# Fitting a helical minibinder to a rhodanese domain

A binding site that mixes oily and polar groups poses two problems at once. The binder must cover the hydrocarbon closely, and it must offer hydrogen bonds to the polar groups it cuts off from water. The target here, a rhodanese domain-containing protein from a viral metagenome, presented such a site: a largely hydrophobic helical surface bordered by loops carrying amides, hydroxyls and charges.

Target sequence: MEWFIKKKSDNIQVGFENMKLAIENKYVIINTLPIDEQSCLIYSTIHANTEETIINNMLLKDEDNIIIIYGRNSTDKSPNIKCDQLKQLGFDKVYIYNGGLFEWLLLQNIYGESEFPTTINCKDLLIFREPTIKIP

Starting minibinder: MSLEEKIKKIIYKVLERAEQNYGDLPEIAENIANIAKNNPDLRKPVYEAGKEFEKEYGSSKDLEEFIKKFQ

Here is the predicted structure of the unmutated complex.
């Protein structure tokens, strides 16, 4: 069983300063949040519903793309799964913003929206985890 | 207000929301500790927010461990 004993995901992790560079340089930024949680994203993040189309286009063009992936918070393992999937497709410059949306929003609350931009005004969305039960 | 007071207020709000979402505090503590590794200015006001929260709402096992993590 190769996955059992071998290659752990030794995926390269980056910090918030690398995210700022990714925004500035227009690198590909994707997220692993649930499809119904795409309203507040780090600025320039690709919506989940368009991700497959964009990834397929990069493969067809055979471009040397840099991709950064983030999830909800630093305990979210879904970015590692996505990173491994993209590496299997042939992408070799794929990185994980470990702190995720929670870190970005925490830092945005501290230092401001211009330093930590988002797709919409997310001030009231500094939530570690959504409640699982939503009763009207 | 000072940066330290701003951070403390924000963390206090995070703690209040954690109480509404039963069981979140251990994971939140680990997450904030990871952020603080690259943002050392967070440690002191996070600790102080934890102590203030404890004073206002009382202690729990999870809250004591949160505070201890940021001593």
């Amino acid at each position: 069983m190769e996955w059992f004993i071998k290659k752990k995901s030794d995926n390269i992790q980056v910090g918030f300063e690398n995210m700022k560079l990714a925004i500035e340089n227009k690198y590909v930024i994707i997220n692993t949040l649930p499809i119904d949680e795409q309203s507040c994203l780090i600025y320039s993040t690709i919506h989940a519903n368009t991700e497959e189309t964009i990834i397929n286009n990069m493969l067809l063009k055979d471009e040397d793309n840099i991709i950064i992936i983030y999830g909800r918070n630093s305990t979210d393992k879904s970015p590692n799964i996505k990173c491994d999937q993209l590496k299997q497709l042939g992408f070799d410059k794929v990185y994980i913003y470990n702190g995720g949306l929670f870190e970005w929003l925490l830092l945005q609350n501290i230092y401001g929206e211009s330093e930590f931009p988002t797709t919409i005004n997310c001030k009231d969305l500094l939530i570690f985890r959504e409640p699982t039960i939503k009763i009207p | 207000m000072s940066l330290e007071e701003k951070i403390k207020k924000i963390i206090y709000k995070v703690l209040e929301r954690a109480e509404q979402n039963y069981g979140d505090l251990p994971e939140i503590a680990e997450n904030i500790a990871n952020i603080a590794k690259n943002n050392p200015d967070l440690r002191k006001p996070v600790y102080e927010a934890g102590k203030e929260f404890e004073k206002e709402y009382g202690s729990s096992k999870d809250l004591e461990e949160f505070i201890k993590k940021f001593q």

All structures and all shifts in binding described here were computed, and none was checked by experiment.

The binder had 71 residues, and in what follows every residue numbered above 71 is the target's, while the rest are the binder's. Binder helix 1 lay against the target's Asn109, Ile110, Tyr111 and Leu126. Helix 2 met Phe102, Glu103 and Leu106, along with the loops around Ser74 and Phe128. At each step, a script made one or two substitutions in the baseline, meaning the best design so far.

## The rim and the approach to Leu106

The first step paired R17L with N39D, and the predicted effect was strongly negative. Arg17 had grazed the target loop around Leu126, whereas leucine found no lasting contact. Asp39 gained a hydrogen bond to Tyr111 and Glu27 gained one to Asn73, but Val14 came away from Leu126. The new polar contacts may not have repaid the lost packing, though neither substitution could be blamed individually. The starting design remained the baseline.

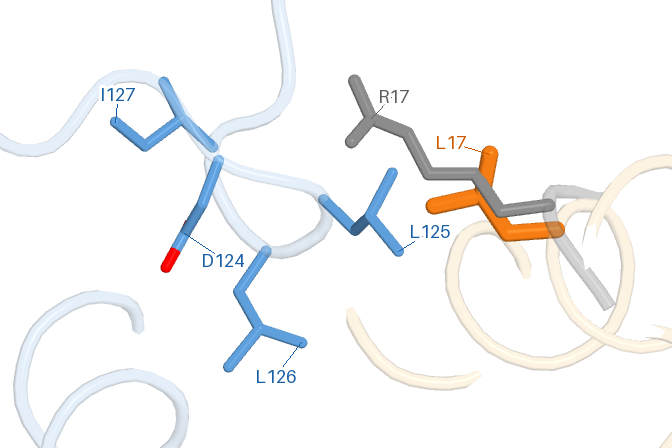
R17L beside target Asp124, Leu125, Leu126 and Ile127, with the old side chain in gray, the new one in orange and target residues in blue. These views use one predicted model apiece and draw its polar contacts as dashes; the text goes by what most predictions agree on, which may be fewer bonds.

Next came D24R and E27D, which together were predicted to be harmless. Asp24 and Glu27 had both formed salt bridges with the target's Arg129. Their replacements only brushed the target, while Arg17 settled against Phe128. The bridges therefore seemed dispensable in this setting, perhaps because water competes well for exposed charges. With no gain, the pair was not kept.

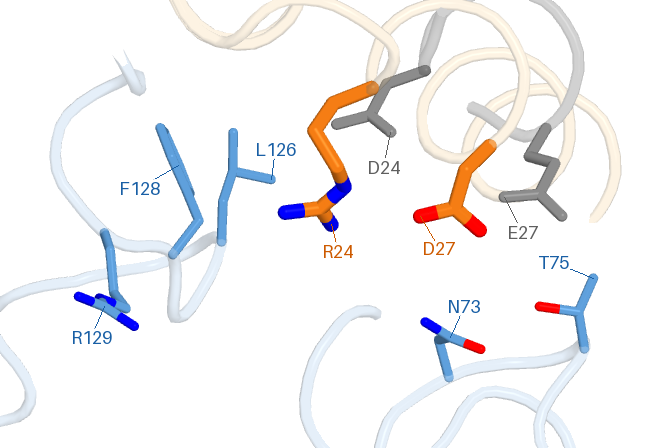
D24R and E27D with target Asn73, Thr75, Leu126, Phe128 and Arg129.

With I11L, predicted affinity was lower. Ile11 had scarcely reached the target's Leu106, and leucine made firmer contact with it, while Asn34 added packing against Ser74. These contacts did not explain the decline, and Ile11 stayed.

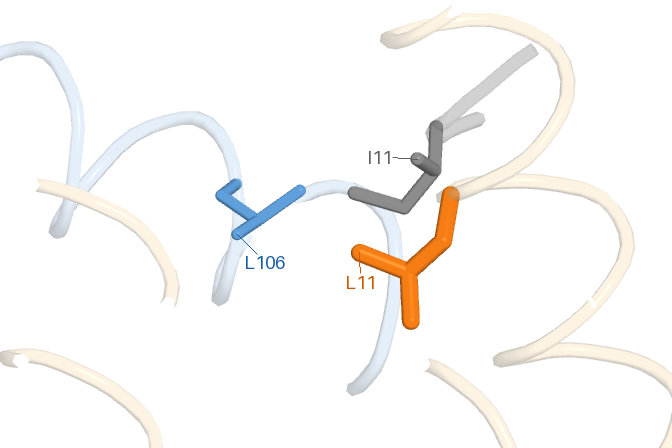
I11L next to target Leu106.

## The Ser74 loop, Arg129 and the helical surface

The combination of I10Q and N31M ranked far lower. Gln10 still touched Asn109 and Ile110, as isoleucine had. Asn31, however, had hydrogen-bonded to both the backbone and the side chain of the target's Ser74, and methionine, lacking an amide, kept only packing against Asn73 and Phe102. Val14, Ile28 and Ile32 also lost their hydrophobic partners. Removing a polar anchor was a plausible cause, although Gln10 may have contributed.

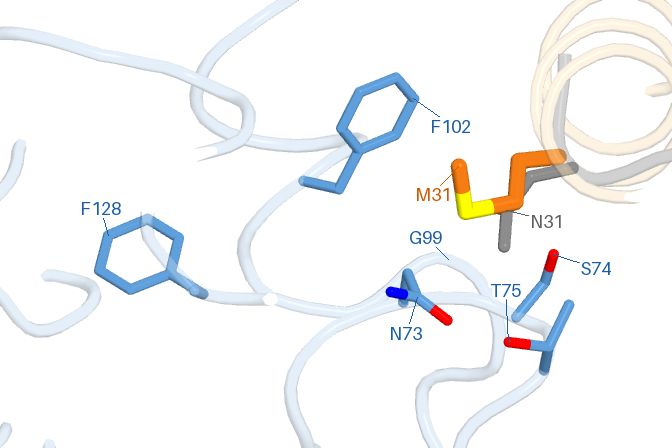
N31M among target Asn73, Ser74, Thr75, Phe102 and Phe128.

A design carrying I7F and D24W was predicted to bind worse. Phe7 reached Leu106 in addition to Ile110, and Trp24 traded the Arg129 salt bridge for packing against Leu126 and Arg129. Meanwhile, the binder's Lys6 lost its hydrogen bond to the backbone of Ile110. The larger rings found new partners, but possibly at the price of shifting helix 1.

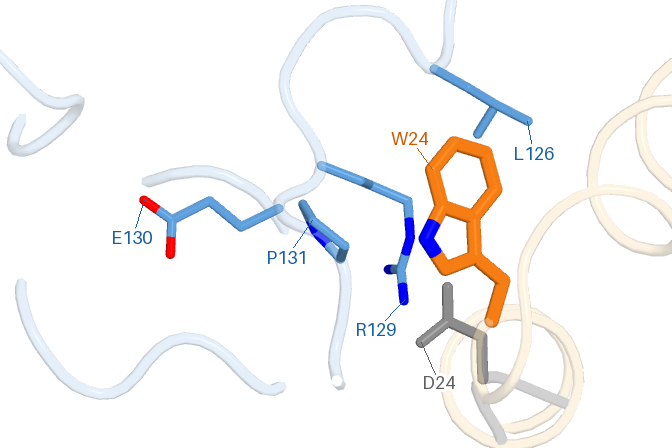
D24W with target Leu126, Arg129, Glu130 and Pro131.

I10Y, made alone, was predicted to be very harmful. Ile10 had rested on both Asn109 and Ile110, and tyrosine held only Asn109. The Lys6 hydrogen bond disappeared again, and on helix 2, Ile35 parted from Leu106. Losses on both helices suggested that the ring was too bulky to let the binder sit as before.

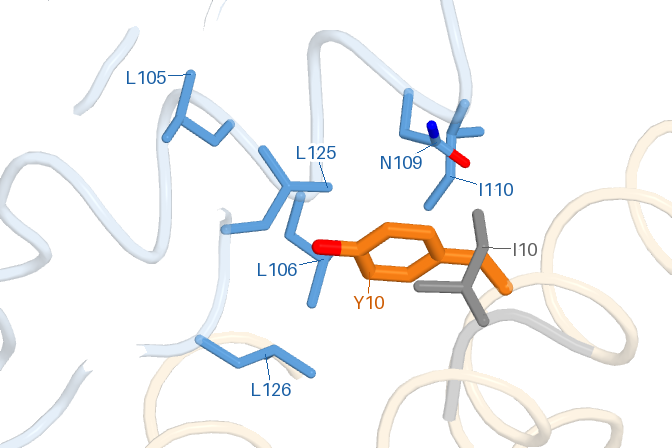
I10Y amid target Leu106, Asn109, Ile110, Leu125 and Leu126.

The predicted effect of E27Y was negative. Glutamate had done two jobs, lying against Phe128 and pairing with Arg129. Tyrosine did neither and merely skimmed Thr75, while Val14 lost Leu126. Since the salt bridge had been given up earlier without a net penalty, poor accommodation of the ring may have mattered more than the missing charge. The starting design was still the baseline.

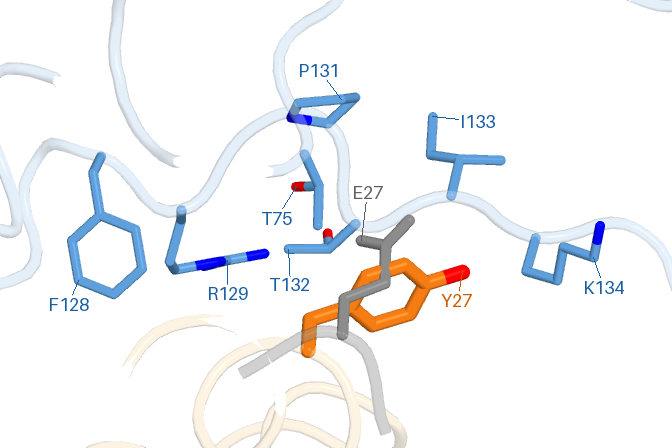
E27Y near target Thr75, Phe128, Arg129 and Pro131.

## Helix 1 at Ile110 and Tyr111

After I7L, predicted affinity was much lower. Leucine touched the target's Ile110 just as isoleucine had, and Leu3 picked up Ile110 too, so the contacts offered no clear explanation. The two side chains are isomers, but isoleucine branches closer to the backbone, and the position may have been sensitive to that difference in shape.

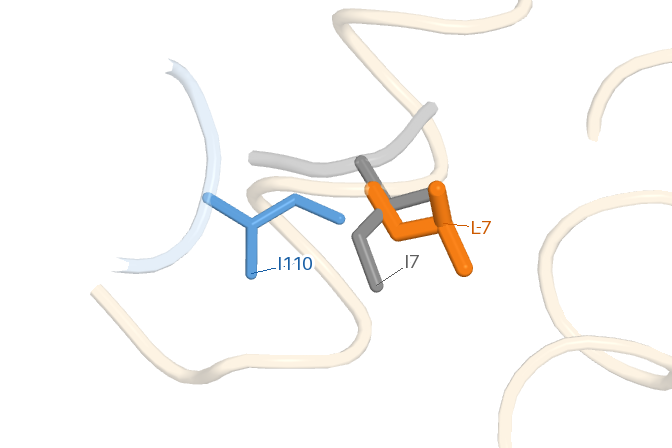
I7L beside target Ile110.

L3E ranked far below the baseline. Leu3 had leaned on the ring of the target's Tyr111, whereas glutamate made only glancing contact with Ile110 and Tyr111. A carboxylate is costly to pull out of water, which probably made it a poor neighbor for this hydrophobic patch.

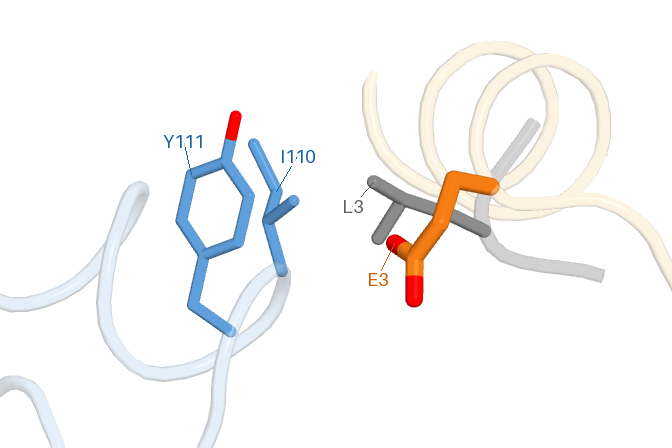
L3E with target Ile110 and Tyr111.

Combining I7L with I10V had a strongly negative predicted effect. Leu7 retained Ile110, but the shorter Val10 exchanged Ile110 for Leu106 while keeping Asn109, and Lys6 lost its hydrogen bond to the target backbone. Because I7L had already been very costly alone, this step said little about valine itself.

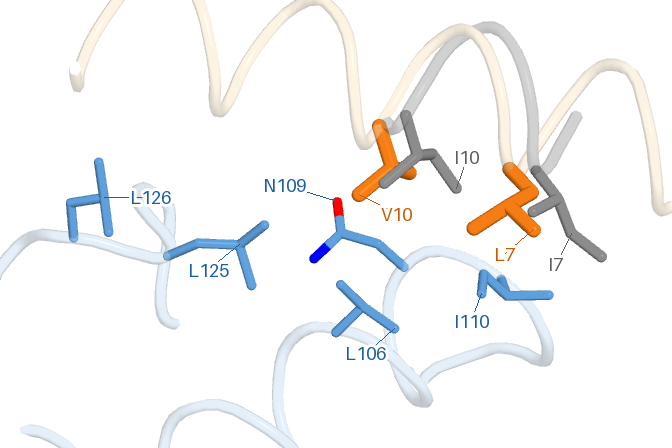
I7L and I10V with target Leu106, Asn109, Ile110, Leu125 and Leu126.

When I7F was paired with I32V, the design was predicted to bind much worse. Phe7 again spanned Leu106 and Ile110, and Glu27 gained a hydrogen bond to Asn73. Ile32 had touched Phe102, but valine had no stable partner. Both designs containing Phe7 had now fallen behind, which cast suspicion on the ring without isolating it. None of these substitutions was carried forward.

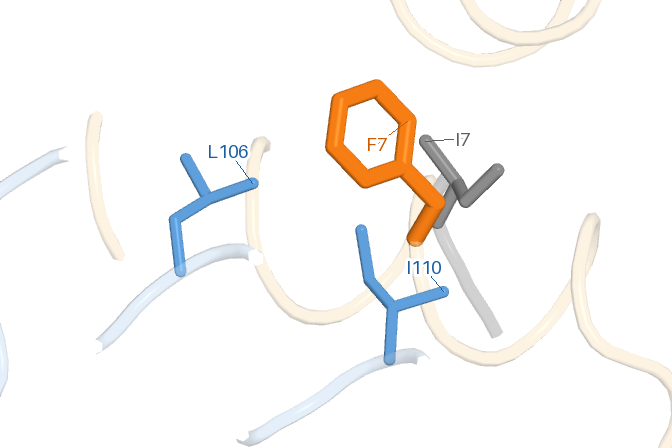
I7F alongside target Leu106 and Ile110.

## Around Phe128 and Phe102

I28V was predicted to be helpful, and it became the new baseline. Valine, one carbon smaller than isoleucine, kept the contact with the target's Phe128. Elsewhere, Arg17 gained a hydrogen bond to the backbone of Leu126, while Ile32 lost Phe102. One reasonable reading was that less bulk against Phe128 let the binder settle more comfortably along that loop.

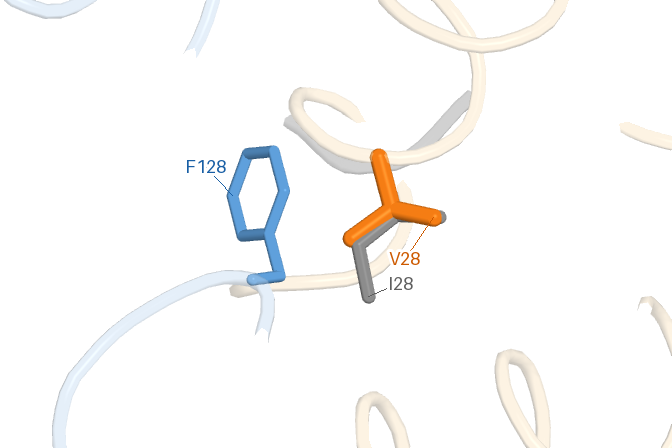
I28V next to target Phe128.

On the Val28 baseline, L3Y with E27D ranked far lower. Tyr3 preserved the contact with Tyr111. Asp27 kept Phe128 and the Arg129 salt bridge, but lacked the hydrogen bond and packing that Glu27 now made with Thr75. Lys6 also stopped resting against Ile110. Either the shorter acid or the larger ring could have been responsible, and both were dropped.

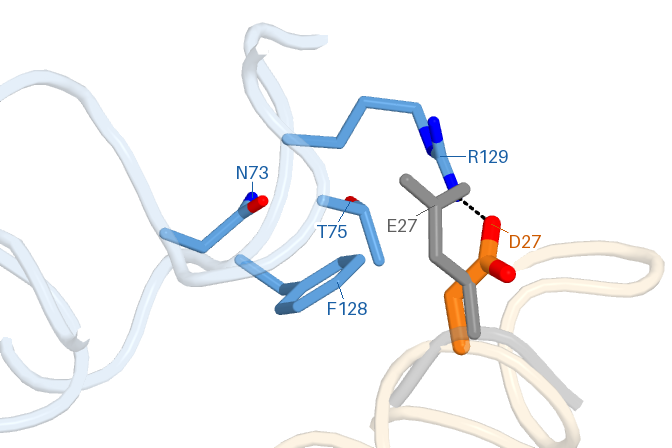
E27D among target Asn73, Thr75, Phe128 and Arg129.

Two threonines, I10T and I35T, left predicted affinity about the same. Thr10 kept Ile110 but let go of Asn109. Thr35 gave up Phe102 and Leu106, touched Leu107 and hydrogen-bonded to Glu103, and Asn39 gained a bond to Tyr111. Those additions may have offset the losses, which included the hold of Lys6 on Ile110 and of Ile11 on Leu106. The baseline did not change.

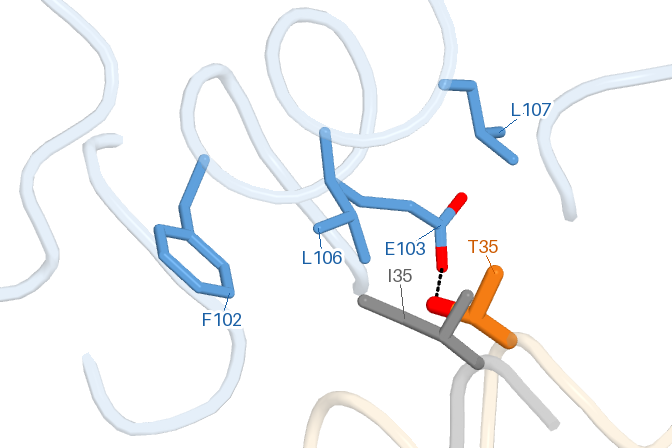
I35T with target Phe102, Glu103, Leu106 and Leu107.

V14T together with N21I had a neutral predicted effect. Threonine, close to valine in shape, maintained the packing against Phe102 and Leu126. Asn21 had been at the very edge of the interface, and isoleucine made no consistent contact. Tyr22 took over from Arg17 in bonding to the Leu126 backbone and also met Arg129, while Ile32 regained Phe102. The exchange appeared roughly even, and the pair was not adopted.

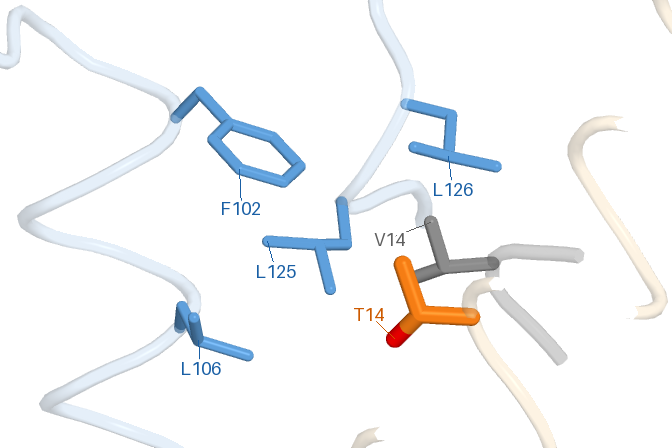
V14T amid target Phe102, Leu106, Leu125 and Leu126.

## From Asn98 and Ser74 across to Leu126

With V28A and N34Y, the design was predicted to bind better, and both substitutions entered the baseline. Alanine still reached Phe128. Asn34 had only grazed Ser74, whereas tyrosine lay across Ser74, Asn98 and Gly99 and hydrogen-bonded to Asn98. At the far end, Leu3 lost Tyr111.

Tyrosine seemed well suited to these loops, since its ring can cover small residues while its hydroxyl remains available to polar partners. Still, an earlier trim at position 28 had been favorable, so the credit could not be given to Tyr34 alone.

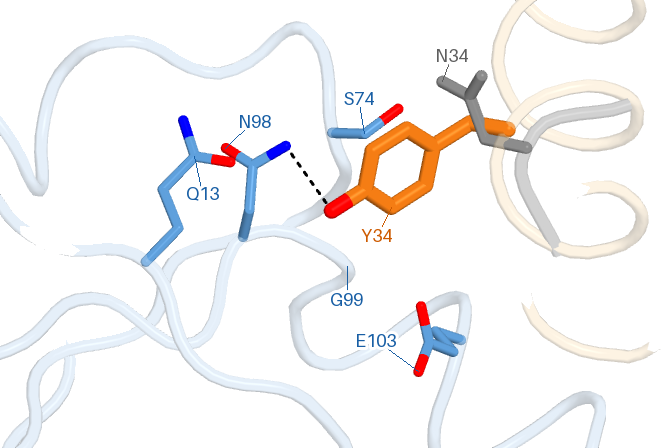
N34Y with target Ser74, Asn98, Gly99 and Glu103.

Against this baseline, N31H plus L42Y was predicted to be very harmful. His31 bonded to Asn73 and stayed against Phe102 and Phe128, but it forfeited the hydrogen bonds that asparagine had made with Ser74 and Thr75. On helix 3, Tyr42 touched Ile110 as leucine had. Helix 1 gained some packing, yet Lys6 lost Ile110 and Ile11 lost Leu106. The result again pointed toward Asn31 as an anchor, although Tyr42 could have shared the blame. The pair was discarded.

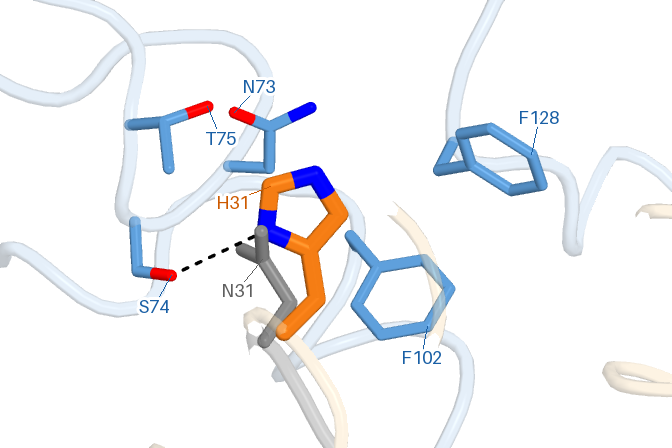
N31H among target Asn73, Ser74, Thr75, Phe102 and Phe128.

V14T on its own ranked about level with the baseline. Threonine again matched the contacts of valine with Phe102 and Leu126. Glu27 gained a hydrogen bond to Asn73 but lost its packing against Thr75, and Asn31 lost its bond to Thr75. Position 14 apparently tolerated a hydroxyl in place of a methyl without profiting from it, so valine stayed.

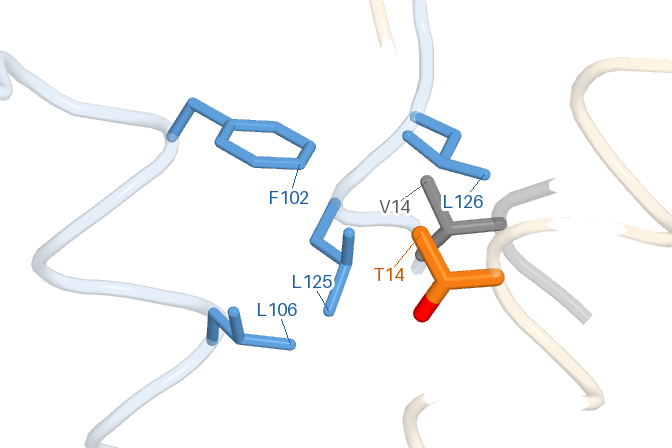
V14T beside target Phe102, Leu106, Leu125 and Leu126.

## The interface as a whole

The best design was the one produced by V28A and N34Y. It differed from the start by I28A and N34Y, ranked higher than the start, and had a confidently predicted interface.

Final minibinder: MSLEEKIKKIIYKVLERAEQNYGDLPEAAENIAYIAKNNPDLRKPVYEAGKEFEKEYGSSKDLEEFIKKFQ

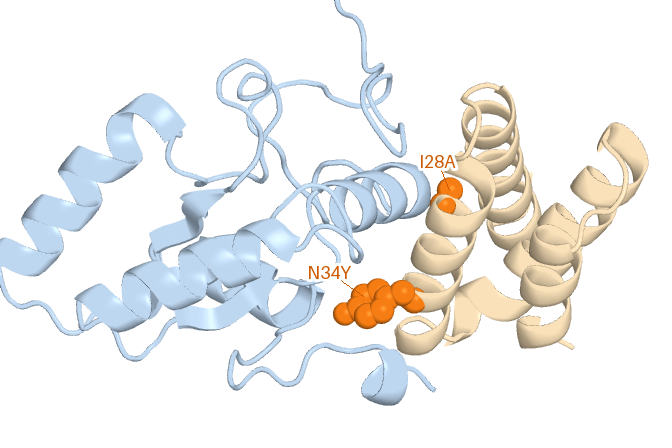
The final complex, with the target in pale blue, the binder in pale orange and the side chains changed by I28A and N34Y as orange spheres.

Along helix 1, the predictions favored compact, branched side chains. Ile7 and Ile10 met the target's Ile110, Ile11 met Leu106, and Lys6 bonded to the backbone of Asn109 and Ile110. Valine or threonine served at position 14 against Phe102 and Leu126, and threonines at 10 and 35 were tolerated as a pair.

On helix 2, they favored a small hydrophobic residue at 28 against Phe128, asparagine at 31 to bond with the Ser74 loop and, together with Ala28, tyrosine at 34 reaching Asn98. Ile32 and Ile35 covered Phe102. The acids at 24 and 27 paired with Arg129, although those bridges appeared replaceable.

The single substitutions to avoid were leucine at 7 or 11, tyrosine at 10 or 27, and glutamate at 3. Replacing Asn31 or placing phenylalanine at 7 was also disfavored, though only paired substitutions tested those choices. Overall, the predictions favored a close fit without extra bulk over the target's hydrophobic residues, and side chains able to both pack and hydrogen-bond along its polar loops.